# Reshaping a nanobody against a plant subtilase-like protein

A tyrosine on a strand, with isoleucine and leucine nearby, offers a binder both an aromatic face and a hydroxyl. It belongs to our target, a subtilase-like protein from flowering plants (Mesangiospermae), possibly a single domain of it.

Target: MAQKGTSTVGAGDEEARVHIVYTQPPEEEPEAYHVRTLTSVLGSEEAAREALIYSYSAAANGFSAKLTPKQVVDISNQPGVLQVTPSQNLQLH

Starting nanobody: QVQLVESGGGLVQAGGSLRLSCAASGAGFSILIMTWFRQAPGKEREFVAAVTWELGKTTYLPSVKGRFTISRDNAKNTVYLQMSSLKPEDTAVYYCGGLVRTESSGGYPDAYWGQGTQVTVSS

The predicted pose of the binder on its target:
């Protein structure tokens, strides 16, 4: 179950879009790890919780979040992040 | 609906090898990541290995790294776990799990699980 924020995420010229961020299994509570990972890129826990849409910890480790293209680059470089994939731009096979 | 079906489990002697498979089937889906978990009696479910579908990036439980190899065949929508140098402590039910996107999901993936396959390693 995900909790959505109401504040704007990613101020600037580029629009934030939903991405799926895949991570290694966390050594701590999964949502806490996901929020901290987002915080390191977004600058505050408040912004991180606003951007976070859903935390995945059962069948896979990762989360969905609203990220600008610059934030995608930054989060892709975070330790433990395996891959970032746009949610709304993928075609179904 | 998407179904994940594991196969390849069985009884094997310590030091032996097994290859597990997990095939995803259904209509109108794309796999994002596939994961193997295992659960021994009386223990919590434990992550074993995962592979991202698009780029094939992998991560492993430290205790199986170097002995187990996860791989995928994108054309067959199938993930594999090649297990070698098996030890009695590898005995467990192995589950395939995954994040899979379907036409009905609106761009957000859902979690899917297989029913599990038993691996028993005798000493």
């Amino acid at each position: 179950m995900a909790q959505k924020g109401t504040s704007t995420v990613g101020a600037g010229d580029e629009e934030a879009r939903v991405h799926i961020v895949y991570t290694q299994p966390p050594e701590e509570e999964p949502e806490a790890y996901h929020v901290r990972t987002l915080t390191s890129v977004l600058g505050s826990e408040e912004a991180a919780r606003e951007a976070l849409i859903y935390s995945y910890s059962a069948a896979a480790n990762g989360f969905s979040a609203k990220l600008t293209p610059k934030q995608v680059v930054d989060i892709s470089n975070q330790p433990g992040v395996l891959q970032v994939t746009p949610s709304q731009n993928l075609q179904l096979h | 609906q998407v179904q994940l079906v594991e196969s390849g489990g069985g009884l094997v002697q310590a030091g032996g090898s097994l290859r597990l498979s997990c095939a995803a089937s259904g209509a109108g889906f794309s796999i994002l990541i596939m994961t193997w978990f295992r659960q021994a009696p009386g223990k919590e479910r434990e992550f074993v290995a995962a592979v991202t579908w698009e780029l094939g990036k992998t991560t492993y439980l430290p205790s199986v790294k170097g002995r187990f190899t996860i791989s995928r065949d994108n054309a067959k929508n199938t993930v594999y776990l090649q297990m070698s140098s098996l030890k009695p402590e590898d005995t467990a039910v192995y589950y395939c799990g995954g994040l899979v996107r379907t036409e009905s999901s609106g761009g957000y993936p859902d979690a899917y699980w297989g029913q599990g396959t038993q691996v028993t390693v005798s000493s």

Every structure and binding outcome here comes from computation, with nothing measured. Numbering is sequential along each chain, not an antibody scheme. Each candidate makes changes to the binder and is compared with the baseline, the best design so far.

## T59G/G98E

Binder Thr59 in CDR2 rests on target Leu82, while Gly98 in CDR3 grazes target Ala59. The takeaway is that predicted binding deteriorates, so the baseline stays. No reliable pose emerges. Glycine may sacrifice packing, or glutamate may lack room.

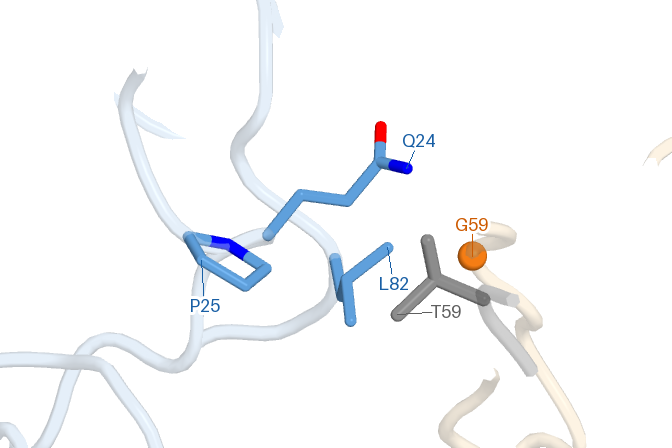
T59G near target Gln24, Pro25 and Leu82, with the old side chain gray, the new one orange and target residues blue. Dashes in these pictures mark polar contacts in a single prediction; the text goes by what most predictions agree on, which may be fewer bonds.

## I33K/L99Y

Ile33 in CDR1 contacts target Tyr22 and Ala60; Leu99 in CDR3 contacts target Tyr56 and Ala60. Should this pair be adopted, the target is expected to be held more weakly, so it is dropped. The pose is uncertain, but burying a charge or hydroxyl among these nonpolar contacts could be costly.

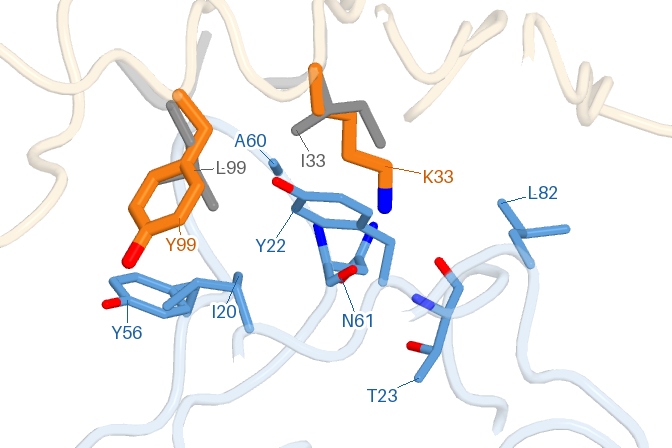
I33K/L99Y laid onto the earlier pose, near target Tyr22, Tyr56 and Ala60.

## L99F/P109F

Leu99 shares target Tyr56 with CDR3's Pro109, which also meets target Ile20. The modelled effect is a probable impairment, and the baseline stands. Without a trustworthy pose, crowding by the added rings is only a guess.

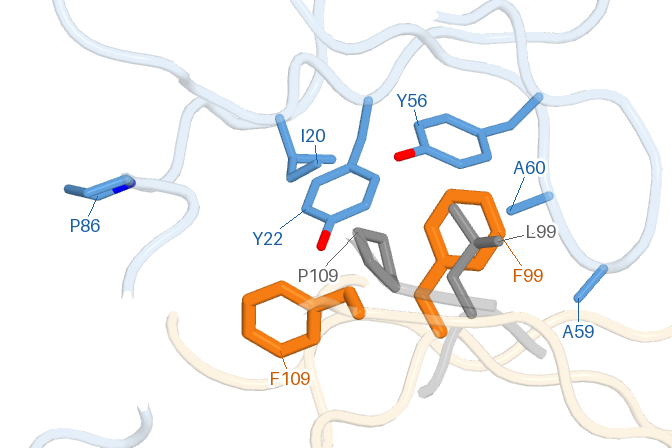
L99F/P109F near target Ile20, Tyr22, Tyr56 and Ala60.

## G28Y/T52V

Gly28 in CDR1 brushes target Leu92 and His93. Thr52 in CDR2 lies against target Tyr22 and Gln83, hydrogen-bonding to the latter. Predicted binding deteriorates, and neither change is kept. The complex is unresolved; valine lacks threonine's hydroxyl, though the bulky tyrosine could equally be responsible.

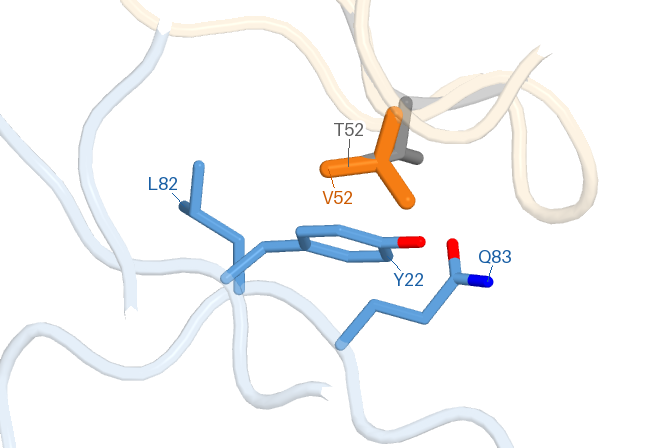
T52V laid onto the earlier pose, near target Tyr22, Leu82 and Gln83.

## L32I/L55I

Leu32 in CDR1 leans on target Tyr22. Leu55 in CDR2 touches target Gln83 and hydrogen-bonds to it through its own backbone. With these changes, the predicted hold weakens, so both leucines remain. No dependable pose results. Isoleucine branches closer to the backbone, which may disturb either loop.

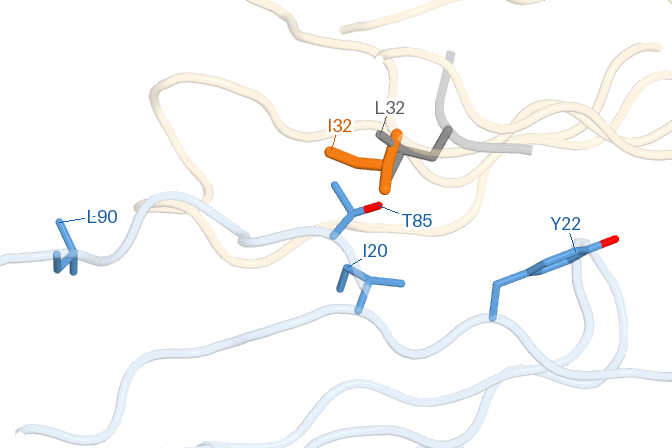
L32I near target Ile20, Tyr22, Thr85 and Leu90.

## L99F/Y112F

Leu99 sits against target Tyr56 and Ala60, while Tyr112 in CDR3 skims target Ala59. The computed result is a probable wash, leaving the baseline unchanged. Phe99 keeps leucine's contacts and adds target Tyr22; Phe112 stays peripheral. Phenylalanine evidently can fit at 99, casting suspicion on P109F in the earlier pairing.

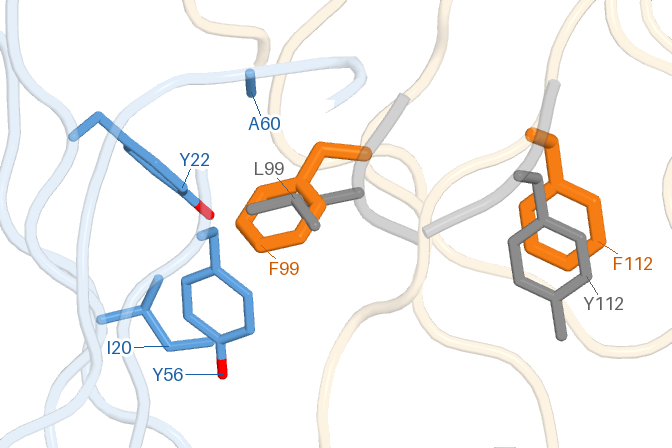
L99F/Y112F with target Ile20, Tyr22, Tyr56 and Ala60.

## G97M/E103Q

In CDR3, Gly97 just reaches target Ala59, and Glu103 lies on target Leu92. Here predicted binding deteriorates, and the pair is discarded. The pose is undetermined. Methionine may overfill glycine's space, but the lost charge cannot be excluded.

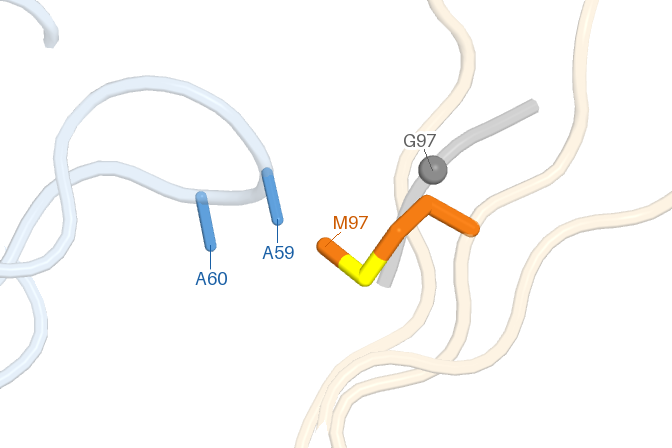
G97M near target Ala59 and Ala60.

## T35W/R101N

Thr35 in CDR1 hydrogen-bonds to the backbone of target Ala59. Arg101 in CDR3 bonds to the backbone of target Ser87 and rests against it and Leu90. Adopting these changes is expected to loosen the hold, so the baseline stays. No convincing pose forms. Tryptophan may be too large, or asparagine too short to reach.

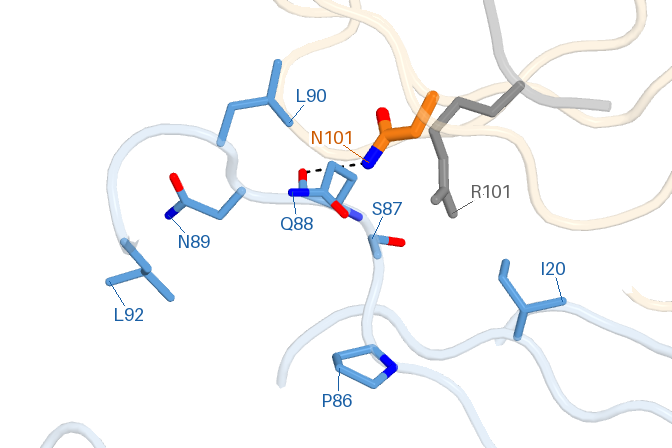
R101N near target Ser87, Leu90 and Leu92.

## G28S/K57R

Gly28 lightly touches target Leu92 and His93, and Lys57 in CDR2 lies along target Leu82. The model indicates a probable improvement, making this the baseline. Arg57 keeps the packing and adds a hydrogen bond to that leucine's backbone, plausibly through its guanidinium group. Ser28 has no consistent contact, and binder Glu103 leaves target Leu92. Arginine is the likelier contributor, though it is not tested alone.

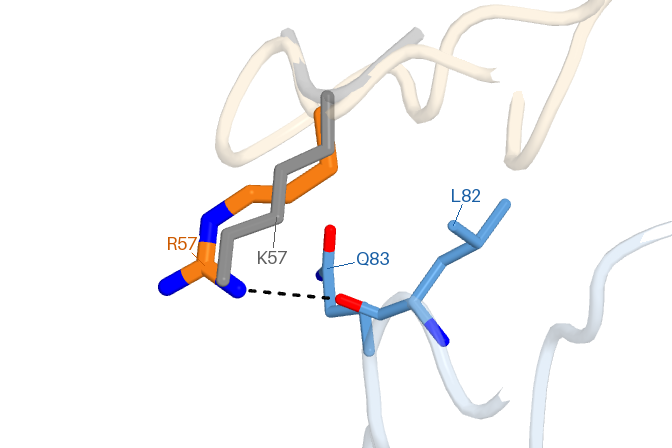
K57R beside target Leu82 and Gln83.

## I33Y/Y108L

Ile33 now contacts only target Tyr22, while Tyr108 in CDR3 rests on target Ile53. Predicted binding improves, and both changes carry forward. Tyr33 spans target Tyr22, Ala60 and Asn61, hydrogen-bonding to Asn61 and the Thr23 backbone. A ring with a polar tip seems suited to this mixed surface.

Leu108 makes only glancing contacts. Elsewhere, binder Leu32 reaches target Leu90, and the backbones of binder Gly98 and Pro109 bond to target Ala59 and Tyr56, respectively.

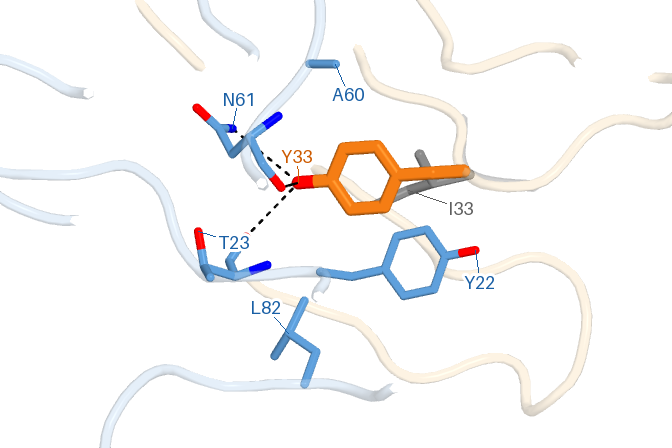
I33Y among target Tyr22, Thr23, Ala60 and Asn61.

## Y33L/A111G

Tyr33 holds the contacts just described, and Ala111 in CDR3 grazes target Ala59. Should these changes be adopted, the expected hold is weaker, so they are set aside. Leu33 still meets target Tyr22 and Ala60 but loses tyrosine's hydrogen bonds, and binder Gly98 loses its own. Gly111 remains marginal. The missing hydroxyl is a plausible cause, as is added loop flexibility.

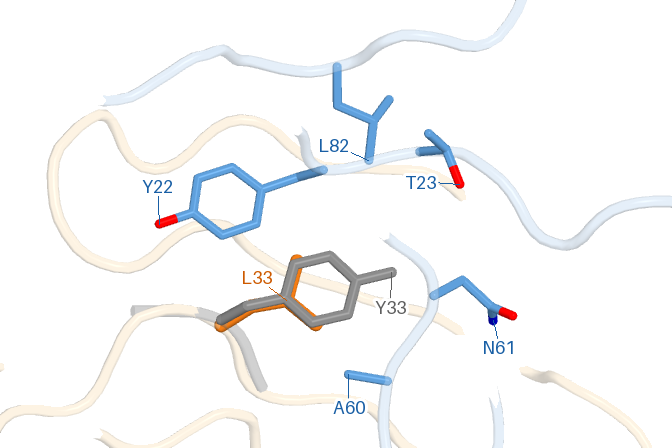
Y33L among target Tyr22, Thr23, Ala60 and Asn61.

## W53M

Trp53 in CDR2 makes no lasting contact with the target. W53M is a probable improvement in the model and joins the baseline. Met53 makes no lasting contact either, so the interface does not explain the gain.

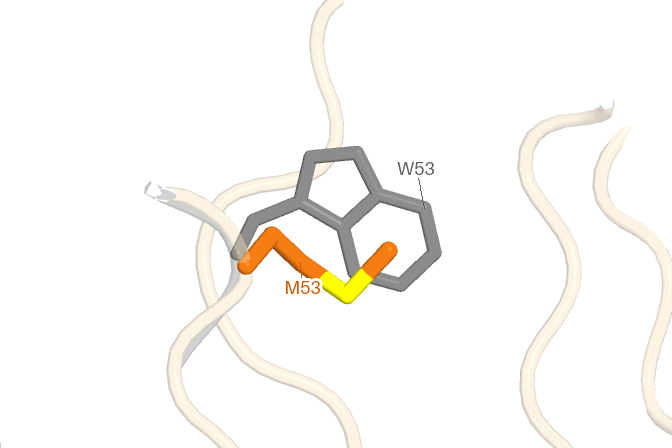
W53M, with no target residue close enough to draw.

## L99G

Leu99 now nestles among target Tyr22, Tyr56 and Ala60. Predicted binding deteriorates sharply, and leucine stays. No credible pose survives this single change. Since phenylalanine is tolerated here, the position probably needs hydrophobic bulk to fill the space between the target's rings.

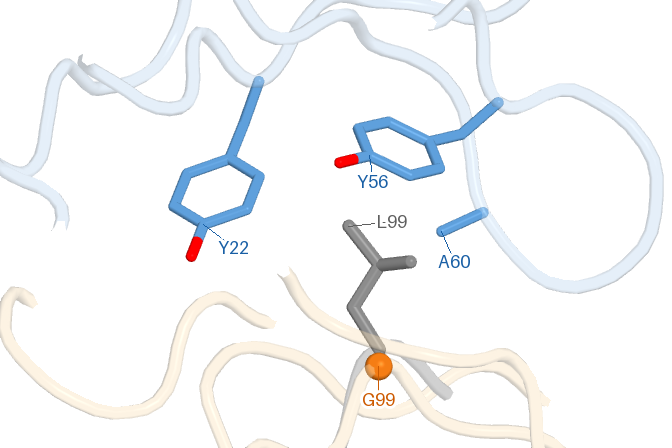
L99G near target Tyr22, Tyr56 and Ala60.

## R101L/E103P

Arg101 bonds to the target's Ser87 backbone and lies across its Leu90 and Leu92; Glu103 scarcely reaches that last leucine. With this pair, the target is predicted to be held more tightly, and the baseline advances. Leu101 gives up the hydrogen bond but keeps both leucine contacts, while Pro103 settles onto target Leu92. Nonpolar side chains likely suit this greasy stretch, and proline may stiffen CDR3.

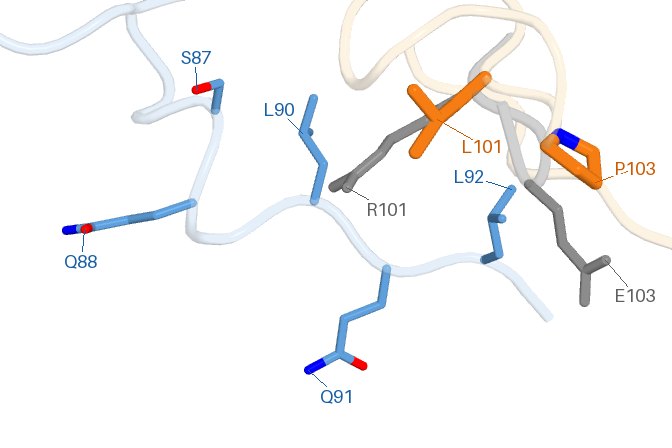
R101L/E103P near target Ser87, Leu90 and Leu92.

## G97P/Y112R

Gly97 and Tyr112 both sit at the fringe of target Ala59. The computed effect is a large impairment, so neither change is retained. Pro97 presses on that alanine, while Arg112 stays marginal. Binder Ser30 and Trp113 gain contacts, but Phe37 loses target Ala59, Thr52 loses target Leu82, and Gly98 loses its backbone bond. Proline may distort the base of CDR3.

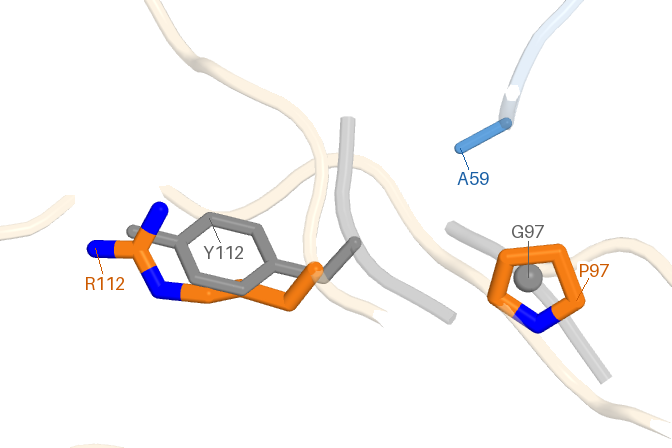
G97P/Y112R near target Ala59.

## A27G/P109D

Ala27 in CDR1 brushes target His93. Pro109 contacts target Ile20 and Tyr56, with a backbone hydrogen bond to the tyrosine. Predicted binding improves, and this becomes the baseline.

Neither new residue keeps a steady contact. Instead, binder Leu108 takes over target Ile20 and Tyr56, and Glu54 bonds to target Thr85. Binder Tyr33 loses its bond to target Asn61, Gly98 loses its backbone bond, and Leu99 leaves target Tyr22. Replacing proline with a small polar residue may let CDR3 settle differently.

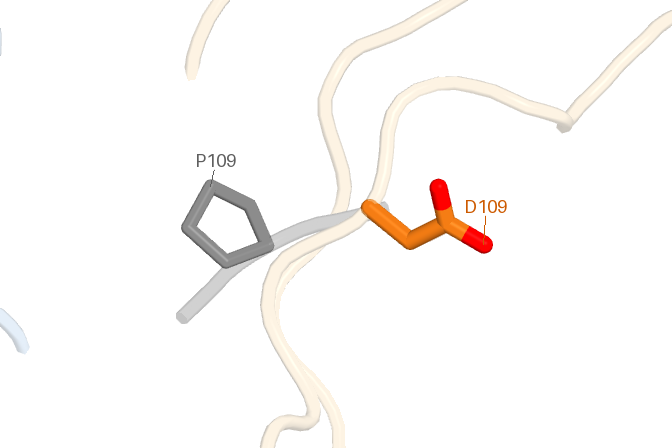
P109D, with the old binder laid onto the new pose and no target residue close enough to draw.

## S28T/L108Y

Ser28 skims target Leu92 and His93, while Leu108 covers target Ile20 and Tyr56. Adopting this pair is expected to weaken the hold greatly, so the baseline stands. Thr28 meets target Leu92. Tyr108 keeps target Ile20 but trades packing against Tyr56 for a backbone hydrogen bond.

Despite some gains elsewhere, binder Ser30, Tyr33 and Glu54 lose bonds to target Gln91, Thr23 and Thr85, respectively. Either larger side chain could be shifting the fit.

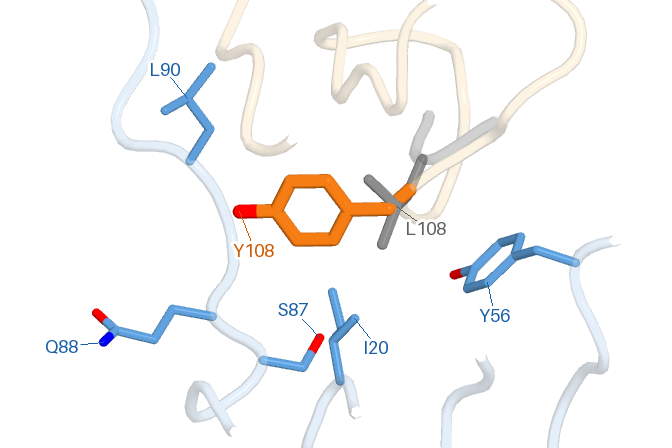
L108Y near target Ile20, Tyr56 and Leu90.

## P103T/D110A

Pro103 rests on target Leu92. Asp110 in CDR3 lies against target Tyr56, Ala58 and Ala60 and hydrogen-bonds along the target backbone from Ser57 to Ala60. The prediction is a severe impairment, and both changes are dropped.

Thr103 preserves its contact, but Ala110 disengages and binder Leu108 loses its packing, despite new contacts elsewhere. D110A is the likelier cause: a carboxylate can accept hydrogen bonds from a loop's backbone amides, and a methyl group cannot.

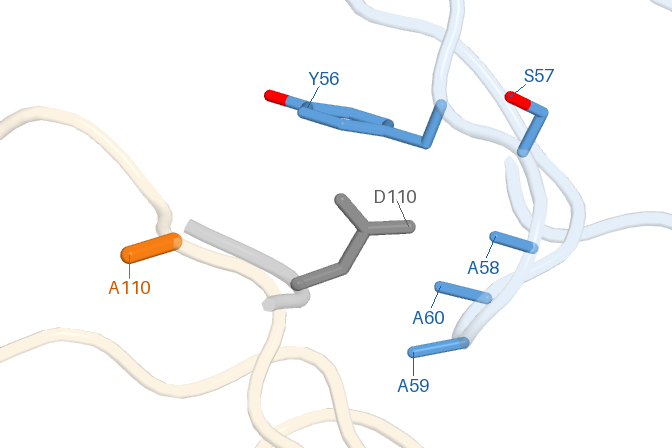
D110A beside target Tyr56, Ser57, Ala58, Ala59 and Ala60.

## What this target wants from a binder

The best design carries A27G/G28S/I33Y/W53M/K57R/R101L/E103P/Y108L/P109D. Its predicted binding is far better than the starting nanobody's, with a confidently modelled interface.

Final nanobody: QVQLVESGGGLVQAGGSLRLSCAASGGSFSILYMTWFRQAPGKEREFVAAVTMELGRTTYLPSVKGRFTISRDNAKNTVYLQMSSLKPEDTAVYYCGGLVLTPSSGGLDDAYWGQGTQVTVSS

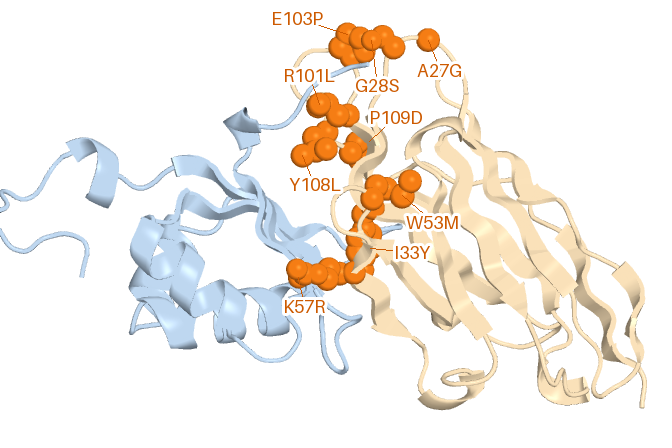
The final complex, with the target pale blue, the binder pale orange and side chains that differ from the start as orange spheres.

The predictions favor nonpolar packing alongside hydrogen bonds to the target's backbone. On the binder, that means hydrophobic bulk at 99 and leucine at 108 against target Tyr56, with Leu101 and Pro103 covering the target's Leu90 and Leu92 patch. Binder Leu32 and Tyr33 meet target Tyr22, with Tyr33 also bonding to the target's Thr23 backbone.

The target's loop from Ser57 to Ala60 appears to want polar partners, supplied by binder Asp110 and Thr35, with framework Phe37 and Trp113 alongside. Around target Leu82, Gln83 and Thr85, the modelled interface relies on hydrogen bonds from binder Thr52, Glu54 and Arg57.

Above all, the predictions argue against removing the side chain at binder position 99. Paired changes also caution against stripping the polar groups from 33, 52 or 110, enlarging Gly97, Gly98 or Thr35, and placing aromatic rings at 108 or 109, though none of these is tested alone.